Student: The target is a bacterial phosphoglycolate phosphatase: MSVLKINGSIIETVIFDFDGTLAKLNIDFQRMREEVVKIIASYGIQTNLFKTNFVLEMINLATDILNSNSPQKAKMLREKAMTFIENIELRAAEEGELFAHTRELLTFLKAHNISRAVVSRNCEKAIFKAFPDILSYCDAVVCRDLVKNVKPNPHHLHTVMEKIKGTPTSTLMVGDHPLDIETGRQAGTFTAGVLTGHFQEIDFLRAGADLVLPRAVDLIKIIS

The starting design is a 64-residue minibinder: MSEEAIERFEELLREIAIYYPLENLDRIAEYAYEFQEDRPDGDPDEVFNEAIDEVDRKFPIHSY

The two are predicted to dock like this:
Amino acid sequence: MSVLKINGSIIETVIFDFDGTLAKLNIDFQRMREEVVKIIASYGIQTNLFKTNFVLEMINLATDILNSNSPQKAKMLREKAMTFIENIELRAAEEGELFAHTRELLTFLKAHNISRAVVSRNCEKAIFKAFPDILSYCDAVVCRDLVKNVKPNPHHLHTVMEKIKGTPTSTLMVGDHPLDIETGRQAGTFTAGVLTGHFQEIDFLRAGADLVLPRAVDLIKIIS
Amino acid sequence: MSEEAIERFEELLREIAIYYPLENLDRIAEYAYEFQEDRPDGDPDEVFNEAIDEVDRKFPIHSY
Repeated sequence: MSVLKINGSIIETVIFDFDGTLAKLNIDFQRMREEVVKIIASYGIQTNLFKTNFVLEMINLATDILNSNSPQKAKMLREKAMTFIENIELRAAEEGELFAHTRELLTFLKAHNISRAVVSRNCEKAIFKAFPDILSYCDAVVCRDLVKNVKPNPHHLHTVMEKIKGTPTSTLMVGDHPLDIETGRQAGTFTAGVLTGHFQEIDFLRAGADLVLPRAVDLIKIIS
Repeated sequence: MSEEAIERFEELLREIAIYYPLENLDRIAEYAYEFQEDRPDGDPDEVFNEAIDEVDRKFPIHSY
């Protein structure tokens, strides 16, 4: 009997990040960040006092500032910023590719009765542009559009698990960013880091990952 | 540099740790100490934000 076990627990569900885990999209994050800073500045807000340069967090901080005085301006800022980052994401998705073994991995997990889902800070349009037949391989896809609070907020993973009837203690969160590890830990899942993004093994160990794999497809090697 | 600033920088580093490679966290710490020494009366929170900005400009990260 072939099962996926992590620390002696049987895994019935695997939740994947998309960018850098199942696909390589080469999103131009520097350009995205630069333009988001300009948009926020056009509303009279200086981002040099923010404790973050990450785009989604900056947009949230800026809209929170405006909401205290003008909810209409907050809405306009968010719409303008989100529309711009979506355009960057769609362009990247047009030129992006699934990793060579992504479909093989998802097919293998399905054959072993392991539920598969995707969680992403990317937009739905970009995910489906890069992977048009994703719903033939995955039971759920929960992108930025479907939740109020994206990862690292654990609600993002809880939304996925609700859709696929998953249980945290039999779920594995797989991602290429320490954010994915923190999200999984806060949601009560097992966690695996993959080295297909821009982070090293030490970054995942520091975040408390249960394991680190060279690639997501290497999960096949630990199913016994 | 004051012990209060050191403690504040350590707290701030822990708050951002999941967003940065360890190498960049080390760089942010180095710049924060350097900037605080140049401005001993500077607000540690503002000094730390300047350190983040410097590292992000010199060593851009490839994530949201």

How does it sit?

Tutor: Every structure and binding effect we discuss is computed, not measured. The binder's residues 17 to 22, spanning the end of helix 1 and the start of helix 2, lie against the target's Phe54, Leu179, Phe199 and Arg206. Helix 3 follows the target loop from Leu49 to Asn53. The binder's tail ends in Tyr64, which nestles among the target's Ile27, Phe29 and Met32 and hydrogen-bonds to Glu89 and Asn122.

Student: What does Y20D do? The binder's loop residue Tyr20 rests on the target's Phe54, and its backbone hydrogen-bonds to Arg206.

Tutor: The modelled interface deteriorates sharply, and no reliable pose emerges. Aspartate could offer the same backbone bond, so the likely trouble is replacing an aromatic ring with a small charged group beside Phe54.

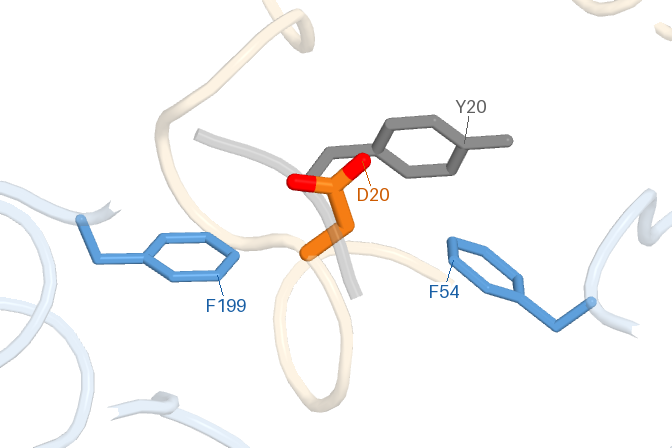
Y20D laid onto the earlier pose near the target's Phe54 and Phe199, with the old side chain gray, the new one orange and target residues blue. These views use one predicted model apiece and draw its polar contacts as dashes; the text counts only contacts that most of the models share.

Student: And I18A+I61P? The binder's Ile18 touches the target's Pro152, Leu179 and Glu182, while Ile61, in the tail, leans on Phe54.

Tutor: This is a better predicted binder and becomes the best design so far. Ala18 makes a backbone-to-backbone hydrogen bond with the target's Leu179. Pro61 keeps Phe54 and adds packing and a backbone bond to Arg33, while the binder's Tyr19 gains a hydrogen bond to Glu57. Proline may steady the tail, though this pair cannot tell us which substitution helps.

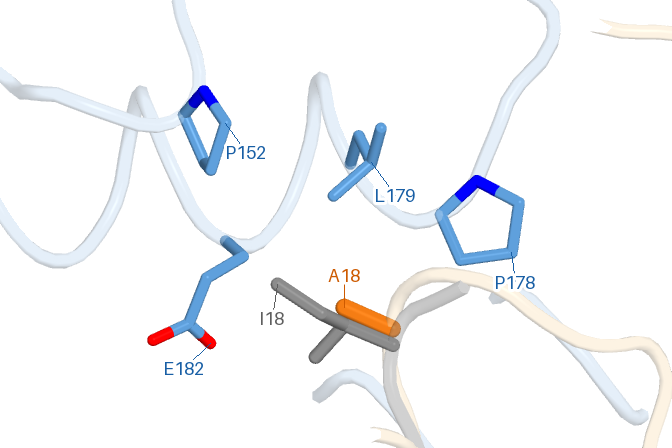
I18A beside the target's Pro152, Pro178, Leu179 and Glu182.

Student: What about Y19A+P61A on that design? Besides bonding to the target's Glu57, Tyr19 packs against Phe54 and Leu179; Pro61 meets Arg33 and Phe54.

Tutor: It falls far behind in the prediction, with no dependable placement. Both substitutions remove a ring from the target's Phe54, and either could be responsible.

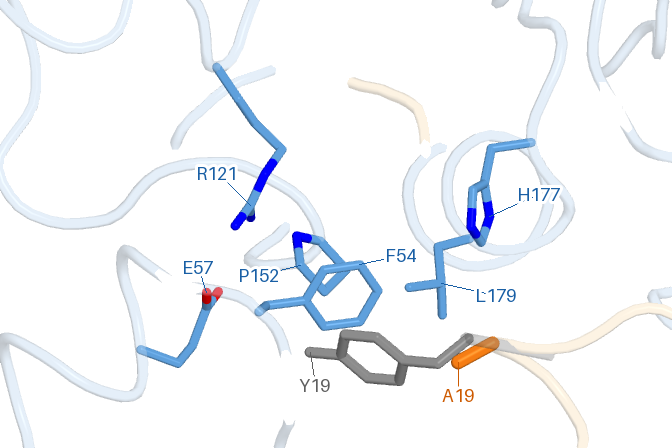
Y19A with the target's Phe54, Glu57, Pro152 and Leu179.

Student: How does D53N+H62Q fare? The binder's Asp53, on helix 3, hydrogen-bonds to the target's Asn53, and His62 in the tail touches the target's His198.

Tutor: The modelled interface improves, making this the best design so far. Both contacts persist with the new amides, although the binder's Ser63 loses a backbone bond to the target's Arg33. The contacts don't explain the gain. A neutral side chain at 53 may be cheaper to shield from water, but neither substitution is tested alone.

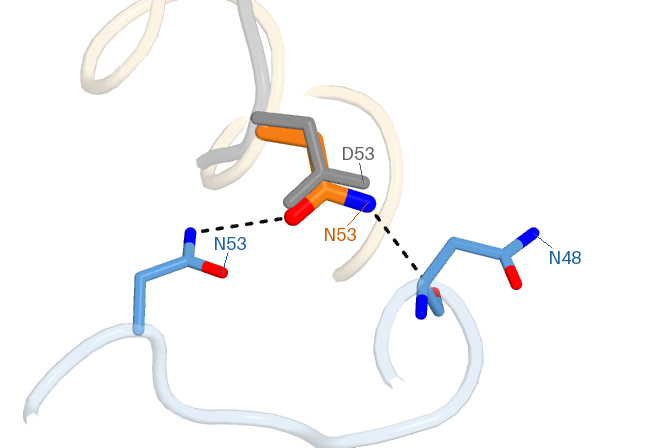
The binder's D53N facing the target's Asn48 and Asn53.

Student: Consider Y19M+N49Y. Tyr19 now touches the target's Pro152 as well as Phe54, Glu57 and Leu179. The binder's Asn49, on helix 3, only grazes the target's residues 48 to 51.

Tutor: It underperforms in silico and is dropped. Met19 keeps Phe54 and Leu179 but loses Pro152 and the Glu57 bond. Tyr49 lies along the target loop and hydrogen-bonds to the backbone of Thr47 and Phe50, while the binder's Ala18 stops packing against Leu179 and Tyr64 loses a backbone bond to Arg121. The missing tyrosine at 19 or the added bulk at 49 could be the cost.

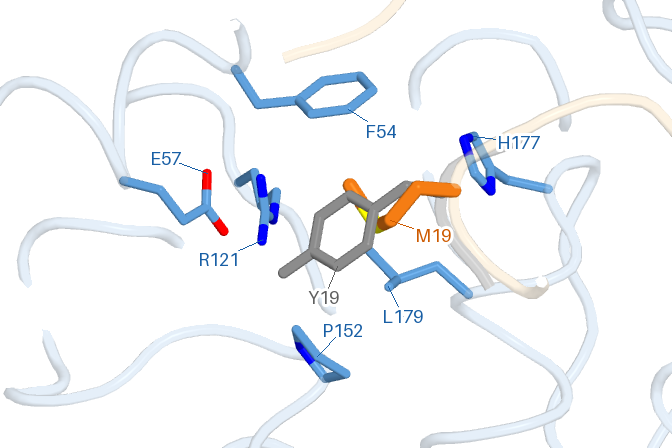
Y19M among the target's Phe54, Glu57, Pro152 and Leu179.

Student: And Y19I+S63L? That changes the same tyrosine, along with the tail's Ser63, which hydrogen-bonds to the target's His177.

Tutor: The pair is predicted to be very harmful, leaving the binding pose unresolved. Neither new side chain can hydrogen-bond, and isoleucine lacks tyrosine's reach, so both sites may suffer.

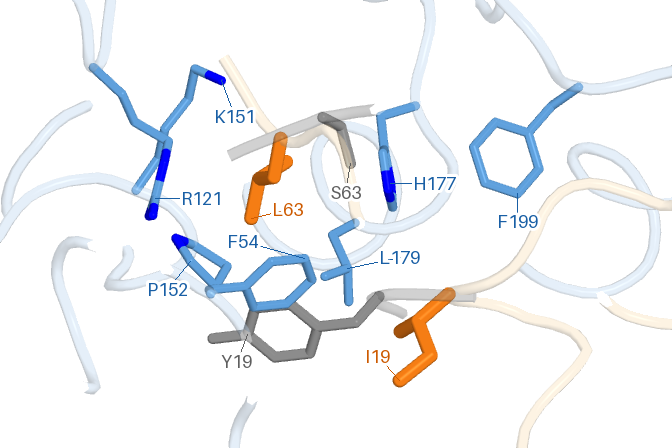
Y19I+S63L near the target's Phe54, His177, Leu179 and Phe199.

Student: What happens with Y20S, at the binder tyrosine that contacts the target's Phe54 and Arg206?

Tutor: It is a much poorer predicted binder, without a trustworthy pose. Serine is uncharged, so aspartate's charge probably wasn't the whole problem. Both lack the large ring that covers Phe54.

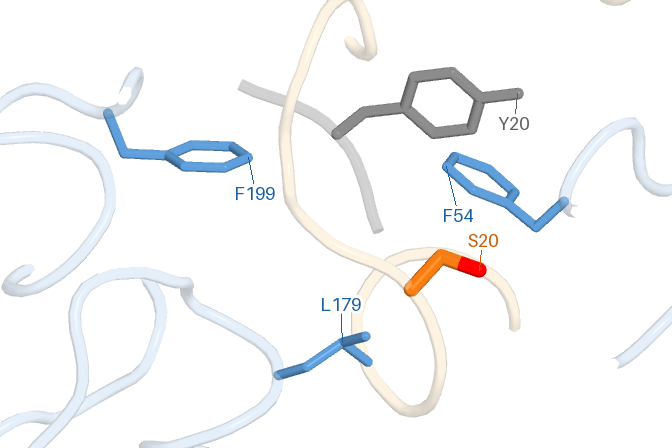
Y20S superimposed on the earlier pose, with the target's Phe54, Leu179 and Phe199.

Student: What of A17V+P21K? The backbone of the binder's Ala17 bonds to the target's Arg206, and Pro21 sits against Phe199.

Tutor: The design comes out far behind, and the prediction cannot place it with confidence. Branched valine may crowd the end of helix 1, or lysine may loosen a turn that proline holds in shape.

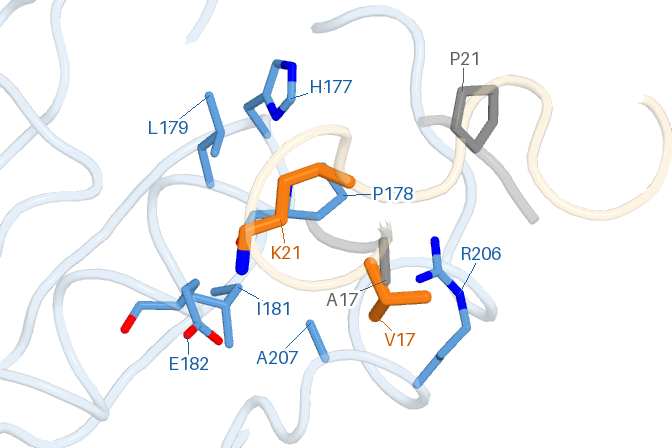
A17V+P21K set onto the earlier pose, near the target's Leu179, Glu182 and Arg206.

Student: And P21R+N53Q? Pro21 touches the target's Phe199, and the binder's Asn53 hydrogen-bonds to the target's Asn53.

Tutor: It underperforms badly in silico. Arg21 still touches Phe199, and Gln53 keeps its bond while reaching the target's Asn48 and the backbone of Thr47. Further packing appears along that loop, but the binder's Ala18 loses its backbone bond to Leu179. One reading is that the binder shifts toward the loop at the expense of helix 1.

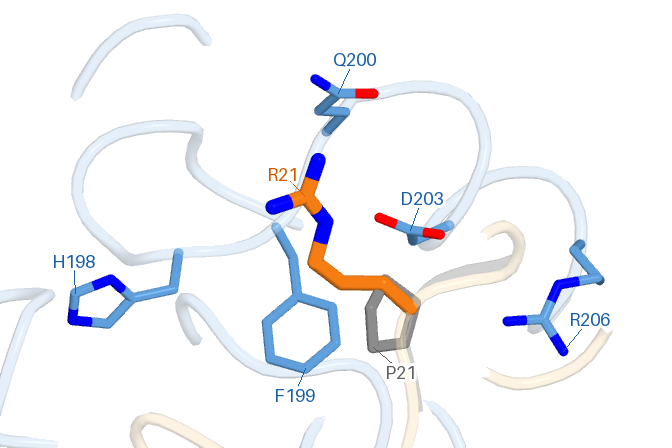
P21R beside the target's His198, Phe199, Asp203 and Arg206.

Student: How about A18G+Y20R? The binder's Ala18 bonds to the target's Leu179 and packs against it and Glu182; Tyr20 contacts Phe54 and Arg206.

Tutor: The modelled interface deteriorates severely, with no convincing pose. Losing Tyr20 could suffice, judging by aspartate and serine. Glycine may also weaken the helix, but its share is unknown.

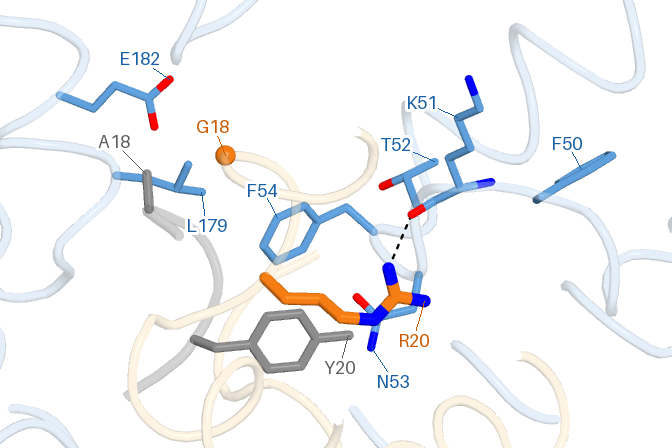
A18G+Y20R with the target's Lys51, Phe54, Leu179 and Glu182.

Student: What does A18I do alone? It restores the starting residue where alanine meets the target's Leu179 and Glu182.

Tutor: It is predicted to be harmless but no real gain, so Ala18 stays. Ile18 exchanges the Leu179 contacts for packing against the target's Pro152 and a backbone bond to His177. This position seems to accept either size, which suggests that Pro61 supplied the earlier improvement, although the surrounding design has since changed.

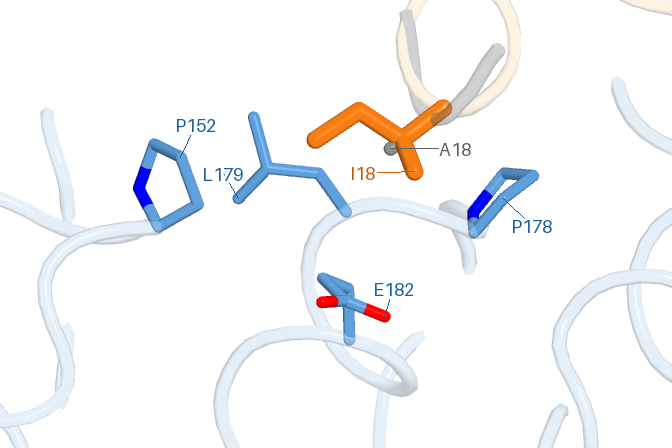
A18I next to the target's Pro152, Leu179 and Glu182.

Student: And Y19T+D45E? Tyr19 spans the target's Phe54, Glu57, Pro152 and Leu179, and Asp45 on helix 3 forms a salt bridge with the target's Lys51.

Tutor: This is a far poorer predicted binder, and its placement is uncertain. Glutamate keeps the negative charge, so suspicion falls on threonine, which is probably too short to span tyrosine's site. Of the replacements at 19, only long, hydrophobic methionine has retained a pose, though each comes with another substitution.

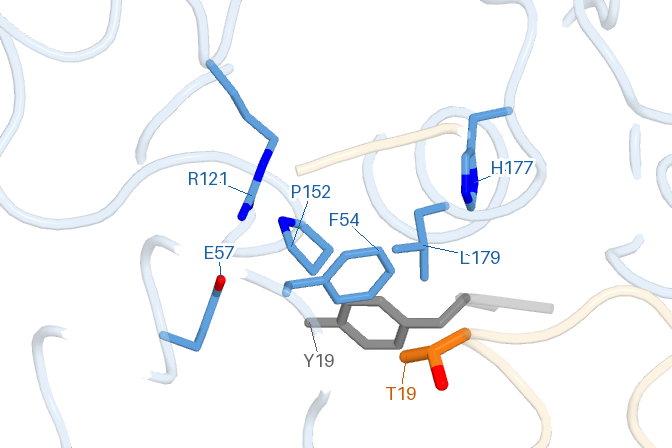
Y19T amid the target's Phe54, Glu57, Pro152 and Leu179.

Student: What about N49A, where the binder's asparagine just brushes the target's residues 48 to 51?

Tutor: It comes out ahead in the prediction and is now the best design so far. Ala49 packs against the target's Leu49, as does the binder's Glu46, while the binder's Leu12 and Ile52 pick up Lys51. A small, helix-favoring side chain probably lets helix 3 settle against the loop.

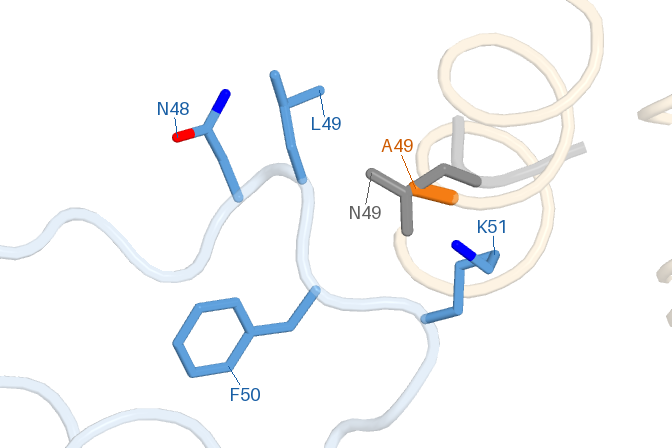
The binder's N49A facing the target's Asn48, Leu49, Phe50 and Lys51.

Student: How does D45A+S63N do? Asp45 pairs with the target's Lys51, and Ser63 bonds to His177.

Tutor: The pair is predicted to be harmful. Asn63 keeps the His177 bond and adds packing there and on Phe199, but Ala45 scarcely reaches Lys51, and the binder's Tyr64 loses touch with Met32. The missing salt bridge is a plausible cause, as is a nudged tail.

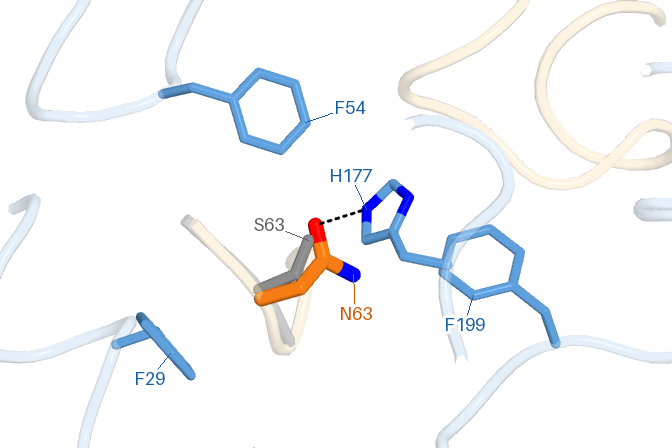
S63N near the target's Phe29, Phe54, His177 and Phe199.

Student: And A49R, replacing the binder alanine that touches the target's Leu49?

Tutor: It falls well behind in the prediction, by a large margin. Arg49 hydrogen-bonds to the backbone of the target's Asn48 and Phe50 and packs against Phe50 and Lys51. However, the binder's Glu46 and Ile52 lose their packing on that loop, and Ala18 loses its bond to Leu179. Bulk here may wedge the binder away, which would also fit the tyrosine result, and a positive charge beside Lys51 may add to the cost.

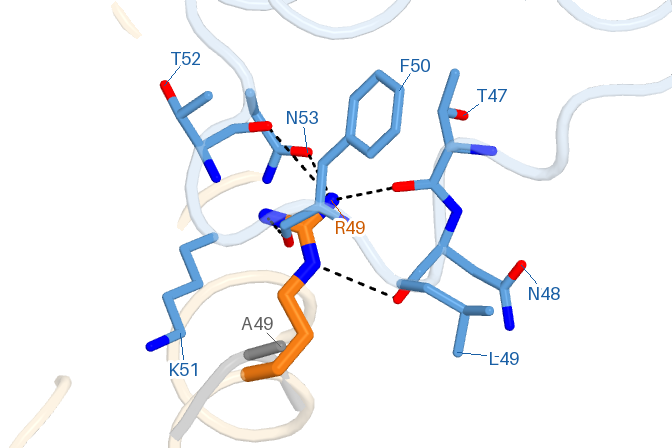
A49R along the target loop from Thr47 to Asn53.

Student: What comes of I52R+Y64R? Ile52 on helix 3 touches the target's Lys51. Tyr64 packs among Ile27, Phe29, Met32 and Arg121 and bonds to Glu89 and Asn122.

Tutor: The modelled interface deteriorates drastically, and no credible pose remains. Each arginine would bring positive charge near a positive target residue, and Arg64 gives up a ring suited to a partly hydrophobic pocket. Either could account for it.

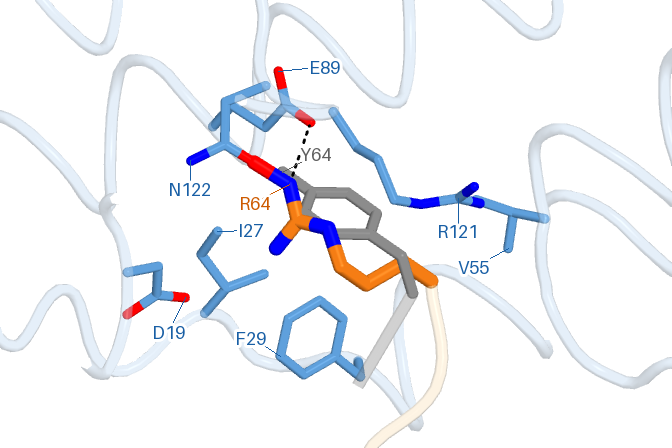
Y64R with the target's Ile27, Phe29, Glu89, Arg121 and Asn122.

Student: And P21F+N53Q? Pro21 rests on the target's Phe199, while the binder's Asn53 now bonds to the target's Asn53 and the backbone of Asn48.

Tutor: It greatly underperforms in silico. Phe21 touches both His198 and Phe199, but the binder's Tyr20 loses its backbone bond to Arg206. Gln53 keeps the bond to the target's Asn53 and only packs against Asn48. Every design lacking Pro21 does badly, which fits a role in shaping the turn, but two of them share N53Q, so the blame cannot be separated.

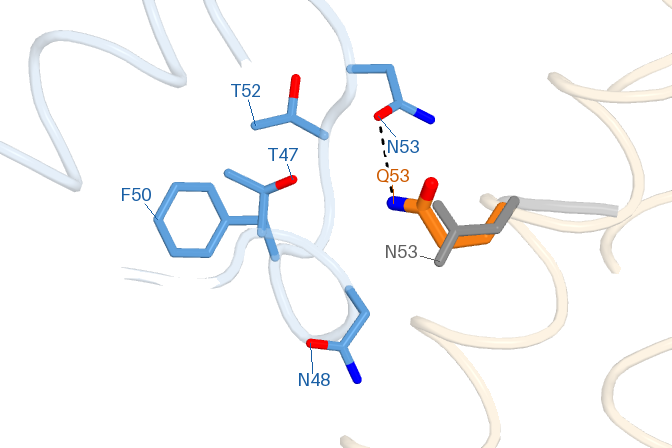
The binder's N53Q beside the target's Thr47, Asn48 and Asn53.

Student: Which design is best overall?

Tutor: The one carrying I18A+N49A+D53N+I61P+H62Q, a far better predicted binder than the start, with a confidently modelled interface: MSEEAIERFEELLREIAAYYPLENLDRIAEYAYEFQEDRPDGDPDEVFAEAINEVDRKFPPQSY

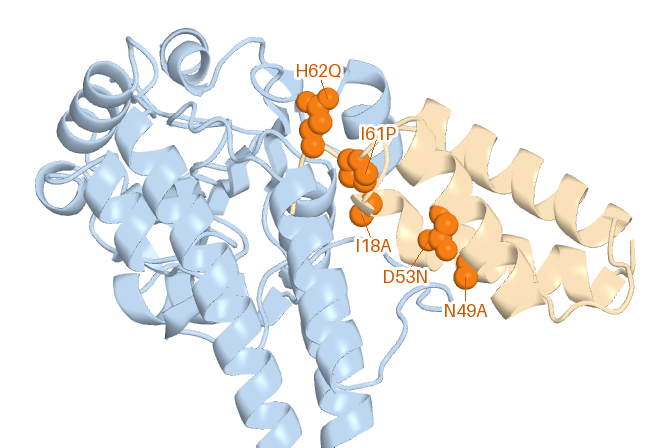
The final complex, with the target pale blue, the binder pale orange and side chains that differ from the start as orange spheres.

Student: What does this target want from a binder?

Tutor: The predictions favor rings around the target's Phe54: the binder's Tyr20 most clearly, with Tyr19, which also bonds to Glu57, and Pro61. They favor keeping Pro21 against Phe199, the nearby backbone bonds to Arg206, and Tyr64 in its pocket. Position 18 accepts alanine or isoleucine.

Along helix 3, they favor a small residue at 49, a negative charge at 45 for the target's Lys51, and asparagine at 53. In the tail, glutamine at 62 and serine at 63 supply hydrogen bonds to the target's His198 and His177. The evidence is firmest at 18, 20 and 49, where substitutions appear alone.

They disfavor replacing the tyrosines or prolines, adding bulk at 49, and putting positive charge near Lys51. Extra local contacts are a poor guide, since several designs gain them while losing backbone bonds elsewhere and come out as weaker predicted binders.